# Fitting a helical minibinder to dihydrodipicolinate synthetase

How do you grip a surface where small nonpolar side chains, exposed backbone and charged groups all sit close together? A binder has to cover the greasy parts while compensating any polar group it cuts off from water. That is the problem posed by this site on dihydrodipicolinate synthetase from Micrococcales, approached here with a 69-residue, three-helix minibinder. All structures and outcomes below come from computation, and none has been measured.

Target sequence: MLPVLSLPLDEEWQIDSLALRREIDWLLELGCDGVVIGMVSEILRLDLAERERFAELVVSEVGGRGATVIAVSAESTPGATRLATHAARIGATAVMANAPITSLADPASLESHFVAIAEASGALPVVVQDASGYVGRPLSMRLMLRLLDEFGPDKAQFKPEAIPLGPRVSELIETSGGRARVFEGSGGLALVESARRGAVGTMPGSDVAWAIVAMWRALRAGDLVRADEVGAGVAALLSHVSALDRYIAVEKHLLVEQGVFTSARRFGPGMAGLDPITKEETVRLMQRLQRIVGRTDQWKPAADVEGVHR

Starting binder: GPLLREFEEATRERERAAAPLRNAVLNGDDVSPEEQRRLARVFRRALWNWIDAYFALIHGEGGREEYRR

A model of the two together, with the target as the first chain:
Amino acid sequence: MLPVLSLPLDEEWQIDSLALRREIDWLLELGCDGVVIGMVSEILRLDLAERERFAELVVSEVGGRGATVIAVSAESTPGATRLATHAARIGATAVMANAPITSLADPASLESHFVAIAEASGALPVVVQDASGYVGRPLSMRLMLRLLDEFGPDKAQFKPEAIPLGPRVSELIETSGGRARVFEGSGGLALVESARRGAVGTMPGSDVAWAIVAMWRALRAGDLVRADEVGAGVAALLSHVSALDRYIAVEKHLLVEQGVFTSARRFGPGMAGLDPITKEETVRLMQRLQRIVGRTDQWKPAADVEGVHR
Amino acid sequence: GPLLREFEEATRERERAAAPLRNAVLNGDDVSPEEQRRLARVFRRALWNWIDAYFALIHGEGGREEYRR
Repeated sequence: MLPVLSLPLDEEWQIDSLALRREIDWLLELGCDGVVIGMVSEILRLDLAERERFAELVVSEVGGRGATVIAVSAESTPGATRLATHAARIGATAVMANAPITSLADPASLESHFVAIAEASGALPVVVQDASGYVGRPLSMRLMLRLLDEFGPDKAQFKPEAIPLGPRVSELIETSGGRARVFEGSGGLALVESARRGAVGTMPGSDVAWAIVAMWRALRAGDLVRADEVGAGVAALLSHVSALDRYIAVEKHLLVEQGVFTSARRFGPGMAGLDPITKEETVRLMQRLQRIVGRTDQWKPAADVEGVHR
Repeated sequence: GPLLREFEEATRERERAAAPLRNAVLNGDDVSPEEQRRLARVFRRALWNWIDAYFALIHGEGGREEYRR
């Protein structure tokens, strides 16, 4: 279970390193197996040097406590390979990449892009991400199978976020002869179905990671009814998410509400901010989800370090 | 066009499925876990249909066929 980090920003639009370390420590204490820098981490709004610093902070804070998966997605192959080489140098666990979103790359050009990333990452696995549920275009089955055939299942792994997620997971696994290793995408919405189809993990948002941990543990224990009960609460919360900017806004709002962040600041330009009614409803949905999971009595914001509690 | 109309209808259906699910979870003391799970399945199906319509709108009918392959 590998949550994708939300990127906390200070008033000067710089990485809030204290809030970032708090988020990482909180996620690891929740029982997550590591962390991911991904699309919801606002990486498309950072330059390459800022992305390298972000990756360095994350790898350093996690240390030996879990996996670090670093998105190296870029709109150019040289940009992506620079990030992949850097991730390998700093000792990340794996890299992840989606296709460039601003170009209509032909299939051969797109394949060359992913091959270059896989080579630049050295010994690190590459998670090939279909981010088309949020941005860009879907990856073809043919492309994914070619990458799997060229690099093998330990090196080339997949996160298909194109919907319908369930059938897409089965298709990739079946067509690959059972070799493809697949992560659930879409914030846990299809986690129960994807796990039953053979997904090896999930990379959800960080805001309600404790609920996804509970779902994953229930699935590992064979308790599908319990996993579906938690999953219904997760689905209700995700029904407010219509786009990447909306996902980021809801996630940061809930992280502030839980005391993990001090600000819900996010890069623009983007969709309008959350209205007060939506903010209130997402908190109420999170509180119901806490009760479904069994965390209602002891939940306290971690950020209240001055000893004032309410 | 017809693709835009299909997408707009799918968008309304997704939204129409979302509200009952949210209300059932918000009122979880009065709504069985089984009913909550049922509403989640309805929402997921509406979301699948929305994505299918979205691909057709963005890439034309050919894009829908390529995605399904």

Each variant makes one edit to the baseline, meaning the best design so far, and is compared with it.

## 1. Ile51 to Met

The binder's Ile51, in helix 2, rests against Ile163 in a target loop. With Met here, the variant scores far above the starting design and becomes the baseline.

Met51 keeps the Ile163 contact and also reaches target Gly133. Glycine has no side chain to shield its backbone, so the longer, more flexible methionine probably settles onto surface that the branched isoleucine cannot reach.

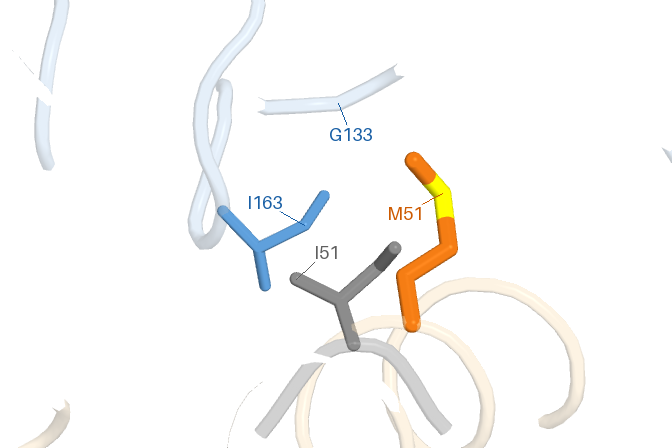
Ile51 to Met near target Gly133 and Ile163, with the old side chain in gray, the new one in orange and target residues in blue. These views use one predicted model apiece and draw its polar contacts as dashes; a bond that most other predictions lack is treated as absent in the text.

## 2. Ile58 to Arg

Further along helix 2, the binder's Ile58 has no lasting contact with the target. The Arg variant scores far below the baseline and is dropped.

Arg58 forms hydrogen bonds to the backbone of target Ser132 and Gly136, so the contacts alone do not explain the loss. One possibility is that, in this design, the bonds fail to repay the cost of ordering a long charged side chain and stripping away its water.

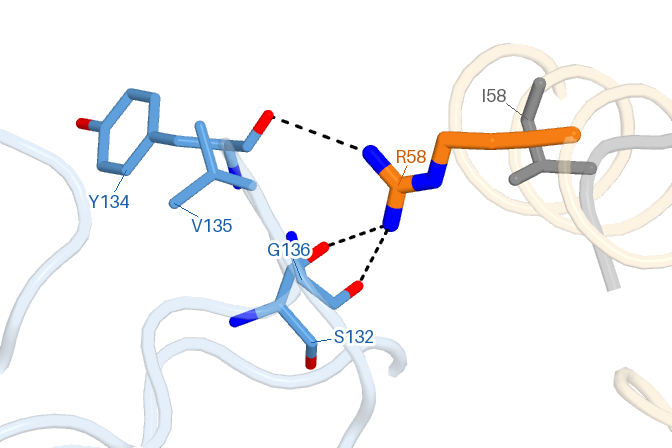
Ile58 to Arg beside target Ser132, Tyr134, Val135 and Gly136.

## 3. Arg37 to Ser

Early in helix 2, the binder's Arg37 lies against target Asp228 and Glu229 and forms a salt bridge with the latter. Serine scores about level with the baseline, so the edit is not kept.

Ser37 gives up the salt bridge and makes a hydrogen bond to the backbone of Asp228. The even trade suggests that a positive charge is dispensable here despite the acidic neighbors, perhaps because water competes well for surface charges.

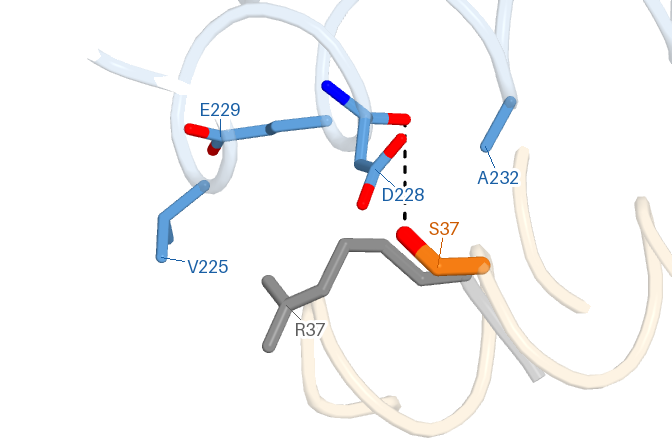
Arg37 to Ser with target Val225, Asp228, Glu229 and Ala232.

## 4. Arg37 to Val

The same binder arginine, with its contact to target Asp228 and its salt bridge to Glu229, now gives way to a small nonpolar residue. This variant scores above the baseline, and Val37 is carried forward with Met51.

Val37 stays in contact with both acidic residues, while the binder's Arg41, one turn along, gains a salt bridge to target Asp228. Valine may preserve packing that serine cannot supply, while leaving room for a neighbor to do the charge pairing.

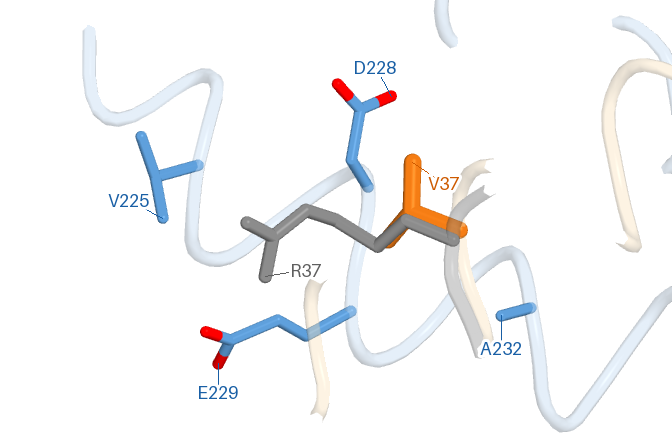
Arg37 to Val with target Val225, Asp228, Glu229 and Ala232.

## 5. Leu47 to Asn

In the middle of helix 2, the binder's Leu47 only grazes target Leu189. Asparagine scores above the baseline, which from here on carries Val37, Asn47 and Met51.

Asn47 makes equally faint contact with Leu189. The gains appear elsewhere: binder Phe43 now meets target Leu189, and binder Trp50 meets target Ser242. The benefit is therefore probably indirect, with the edit letting nearby aromatic side chains settle against the target.

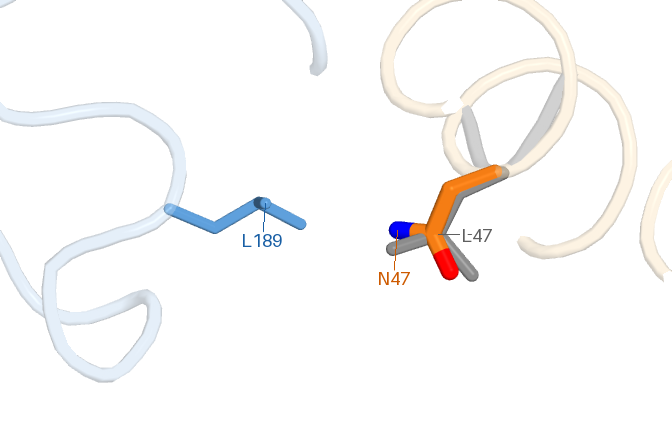
Leu47 to Asn next to target Leu189.

## 6. Ile58 to Arg

The binder's Ile58 still has no consistent target partner, and the arginine edit is now made on the updated baseline. This time it scores about the same as the baseline, and Ile58 stays.

Arg58 again bonds to the backbone of target Ser132 and Gly136. The same contacts accompanied a large loss in variant 2, so the penalty seems to depend on the surrounding design, for reasons the contacts do not reveal. In neither setting do the added hydrogen bonds bring a predicted gain.

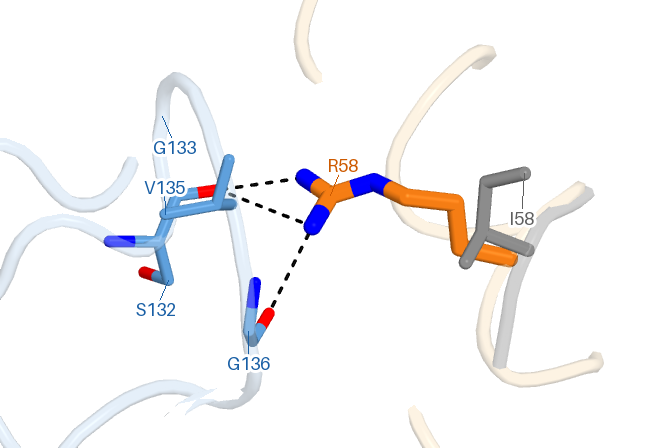
Ile58 to Arg beside target Ser132, Gly133, Val135 and Gly136.

## 7. Trp48 to Ala

The binder's Trp48, in helix 2, covers a nonpolar patch formed by target Leu165, Leu189 and Ala190. Cut back to alanine, the design scores roughly even with the baseline, which keeps its tryptophan.

Ala48 leaves that patch and merely brushes target Ile163. Losing so much hydrophobic contact would normally be expected to hurt, and the contacts do not explain why it is tolerated. A residue that looks like an anchor in a model need not behave as one.

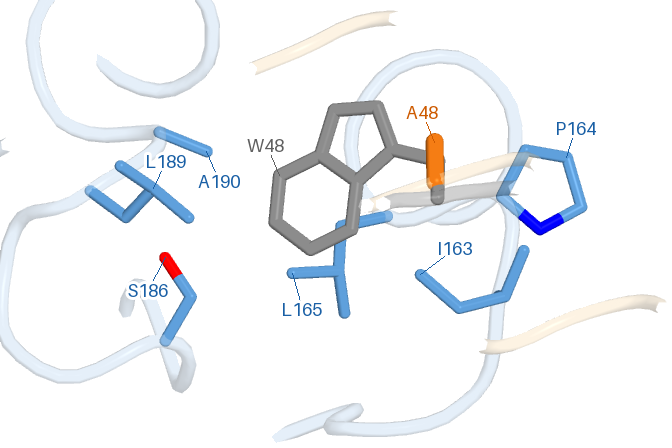
Trp48 to Ala among target residues including Ile163, Leu165, Leu189 and Ala190.

## 8. Arg44 to Gln

From helix 2, the binder's Arg44 leans on target Leu189 and donates hydrogen bonds to the backbone of Leu189 and Gly231. The Gln variant scores no differently to speak of, and Arg44 remains.

Gln44 retains only the backbone bond to Leu189, and binder Trp48 loses its contact with target Leu165. A neutral amide can donate to a carbonyl just as arginine can, which may be all this position needs.

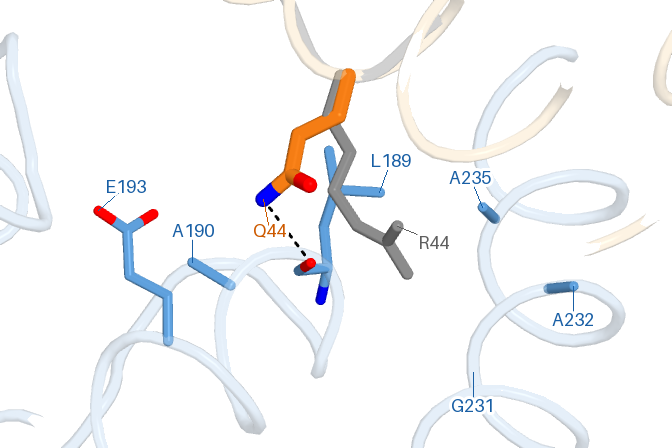
Arg44 to Gln among target residues including Leu189, Glu193 and Gly231.

## 9. Asp29 to Pro

Asp29 sits in the loop between the binder's first two helices and forms a salt bridge with target Arg288. Proline scores on a par with the baseline and is not adopted.

Pro29 hardly reaches Arg288, and the salt bridge from binder Arg41 to target Asp228 also disappears. Either these charge pairs contribute little, or a stiffer loop offsets their loss.

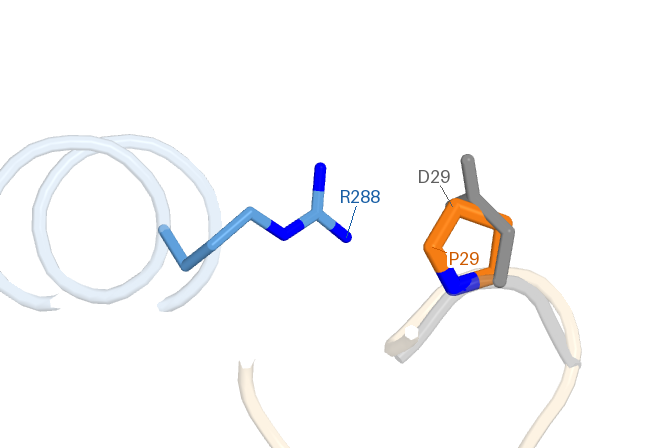
Asp29 to Pro opposite target Arg288.

## 10. Phe55 to Tyr

Late in helix 2, the ring of the binder's Phe55 lies against target Pro138. With a hydroxyl added, the variant scores much like the baseline, so Phe55 is retained.

Tyr55 holds the same proline contact, and some distance away binder Pro33 picks up target Trp299. The hydroxyl finds no hydrogen-bonding partner on the target, which probably leaves the two rings equivalent.

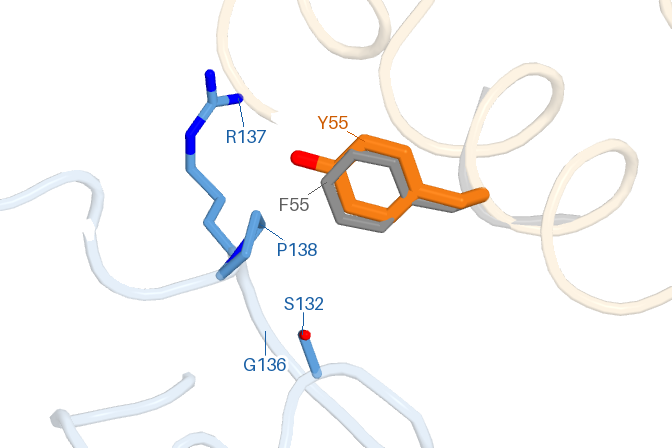
Phe55 to Tyr with target Ser132, Gly136, Arg137 and Pro138.

## 11. Leu21 to Arg

In helix 1, the binder's Leu21 fits against Ala235 and Ala236 on a target helix. The Arg variant scores far below the baseline and is discarded.

The variant cannot be placed reliably on the target, so there are no new contacts to interpret. The likely trouble is that alanine methyl groups offer a nonpolar surface with nothing to balance a charge, and the longer arginine may also crowd the meeting helices.

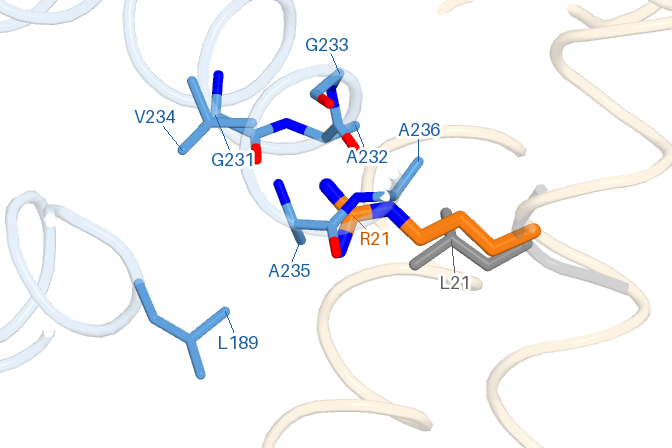
Leu21 to Arg, laid onto the baseline's pose, near target residues including Ala232, Ala235 and Ala236.

## 12. Arg44 to Lys

This edit keeps the charge of the binder's Arg44, which touches target Leu189 and bonds to the backbone there and at Gly231. Lysine scores close to the baseline, which stays as it is.

Lys44 preserves the packing and hydrogen bond at Leu189 but loses Gly231, and binder Glu66 loses its salt bridge to target Arg137. Arg, Gln and Lys all donate to the Leu189 backbone and all fare alike, suggesting that the charge and the Gly231 bond are optional. Whether the shared bond itself is needed remains untested.

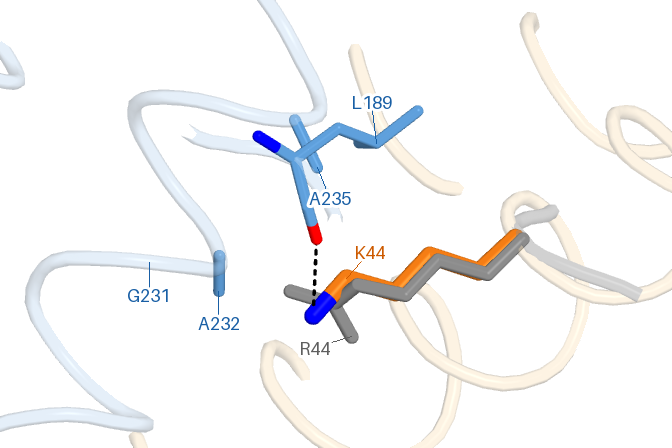
Arg44 to Lys with target Leu189, Gly231, Ala232 and Ala235.

## 13. Phe55 to Leu

Here the binder's Phe55, which contacts target Pro138, trades its ring for a smaller aliphatic side chain. The result scores about even with the baseline and is not carried forward.

Leu55 only skims target Ser132 and Pro138. Aromatic rings often pair well with proline, but this particular pairing appears to add little to predicted binding.

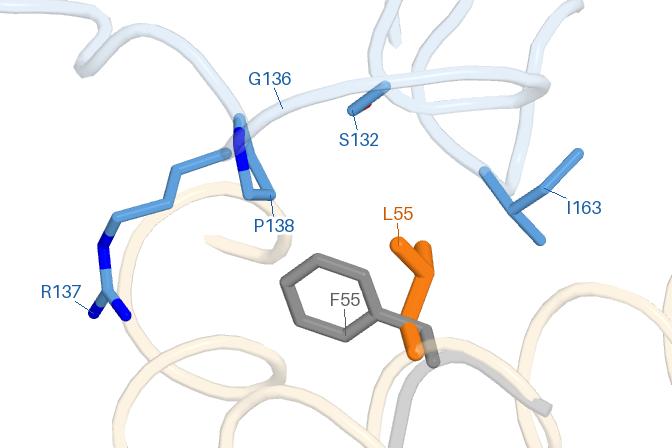
Phe55 to Leu with target Ser132, Gly136, Arg137, Pro138 and Ile163.

## 14. Phe55 to Val

Valine is a still shorter replacement for the binder's Phe55 opposite target Pro138. It also scores in line with the baseline, leaving Phe55 in place.

Val55 no longer reaches Pro138 and makes just a glancing contact with target Ser132. With Phe, Tyr, Leu and Val all comparable, this position probably bears little of the load.

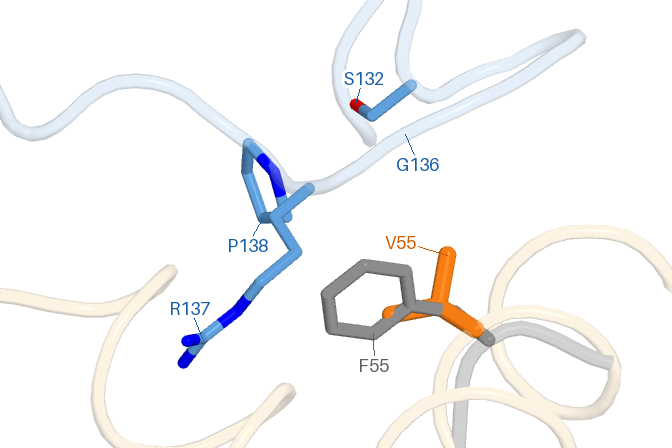
Phe55 to Val with target Ser132, Gly136, Arg137 and Pro138.

## 15. Phe43 to His

The binder's Phe43, in helix 2, spans target Leu189 and Ser239. Histidine scores below the baseline, and the edit is dropped.

His43 keeps Ser239 but loses Leu189. Binder Arg14 also loses its hydrogen bonds to the backbone of target Ser239 and Val241, as does binder Arg44 at Leu189. A new salt bridge from Arg44 to target Glu193 and a contact from binder Phe55 to target Ser132 evidently do not compensate. The smaller, more polar ring probably suits the leucine less well and lets the neighboring contacts shift.

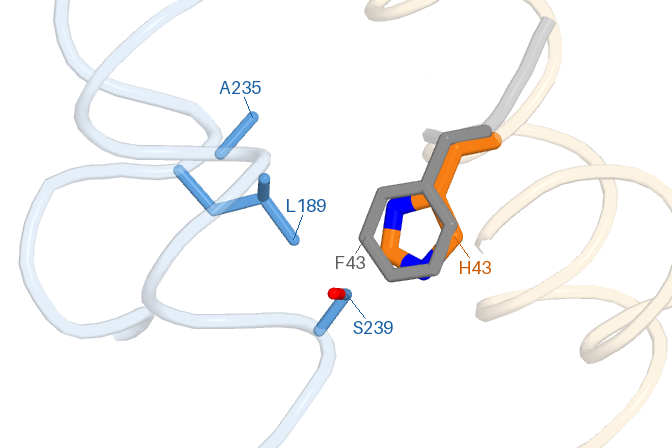
Phe43 to His with target Leu189, Ala235 and Ser239.

## The resulting design and what the target wants

The best design overall is variant 5, which combines Arg37 to Val, Leu47 to Asn and Ile51 to Met. It scores far above the start, and its interface is predicted with confidence.

Final binder: GPLLREFEEATRERERAAAPLRNAVLNGDDVSPEEQVRLARVFRRANWNWMDAYFALIHGEGGREEYRR

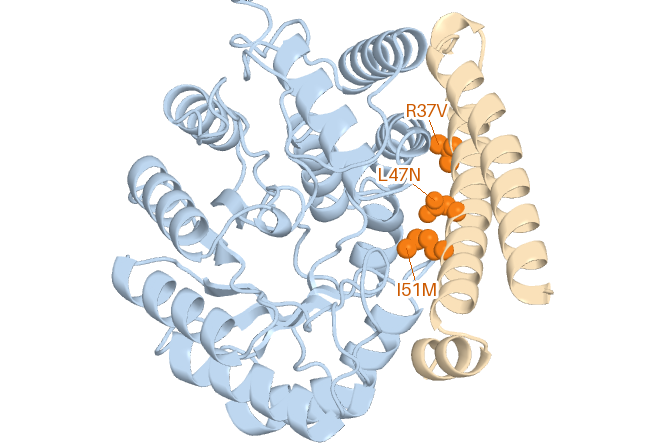
The whole final complex, with the target in pale blue, the binder in pale orange and the side chains that differ from the start as orange spheres.

The predictions favor well-fitted nonpolar side chains at a few binder positions: Leu21 against target Ala235 and Ala236, Phe43 across target Leu189 and Ser239, and a flexible Met51 reaching target Gly133. They also prefer compact Val at binder position 37 and Asn over Leu at 47, both possibly helping through their neighbors. In the model, binder Arg14, Arg22, Val25, Leu26 and Tyr67 make further contacts, though no edit tests their importance.

Binder positions 29, 44, 48 and 55 tolerate the replacements tried, each taken singly, although every residue tried at 44 can donate a hydrogen bond. The edits to avoid are Arg at 21, His at 43, and Arg at 58, which is neutral at best. Overall, predicted binding at this site responds more to close nonpolar fit in particular places than to an extra salt bridge or hydrogen bond.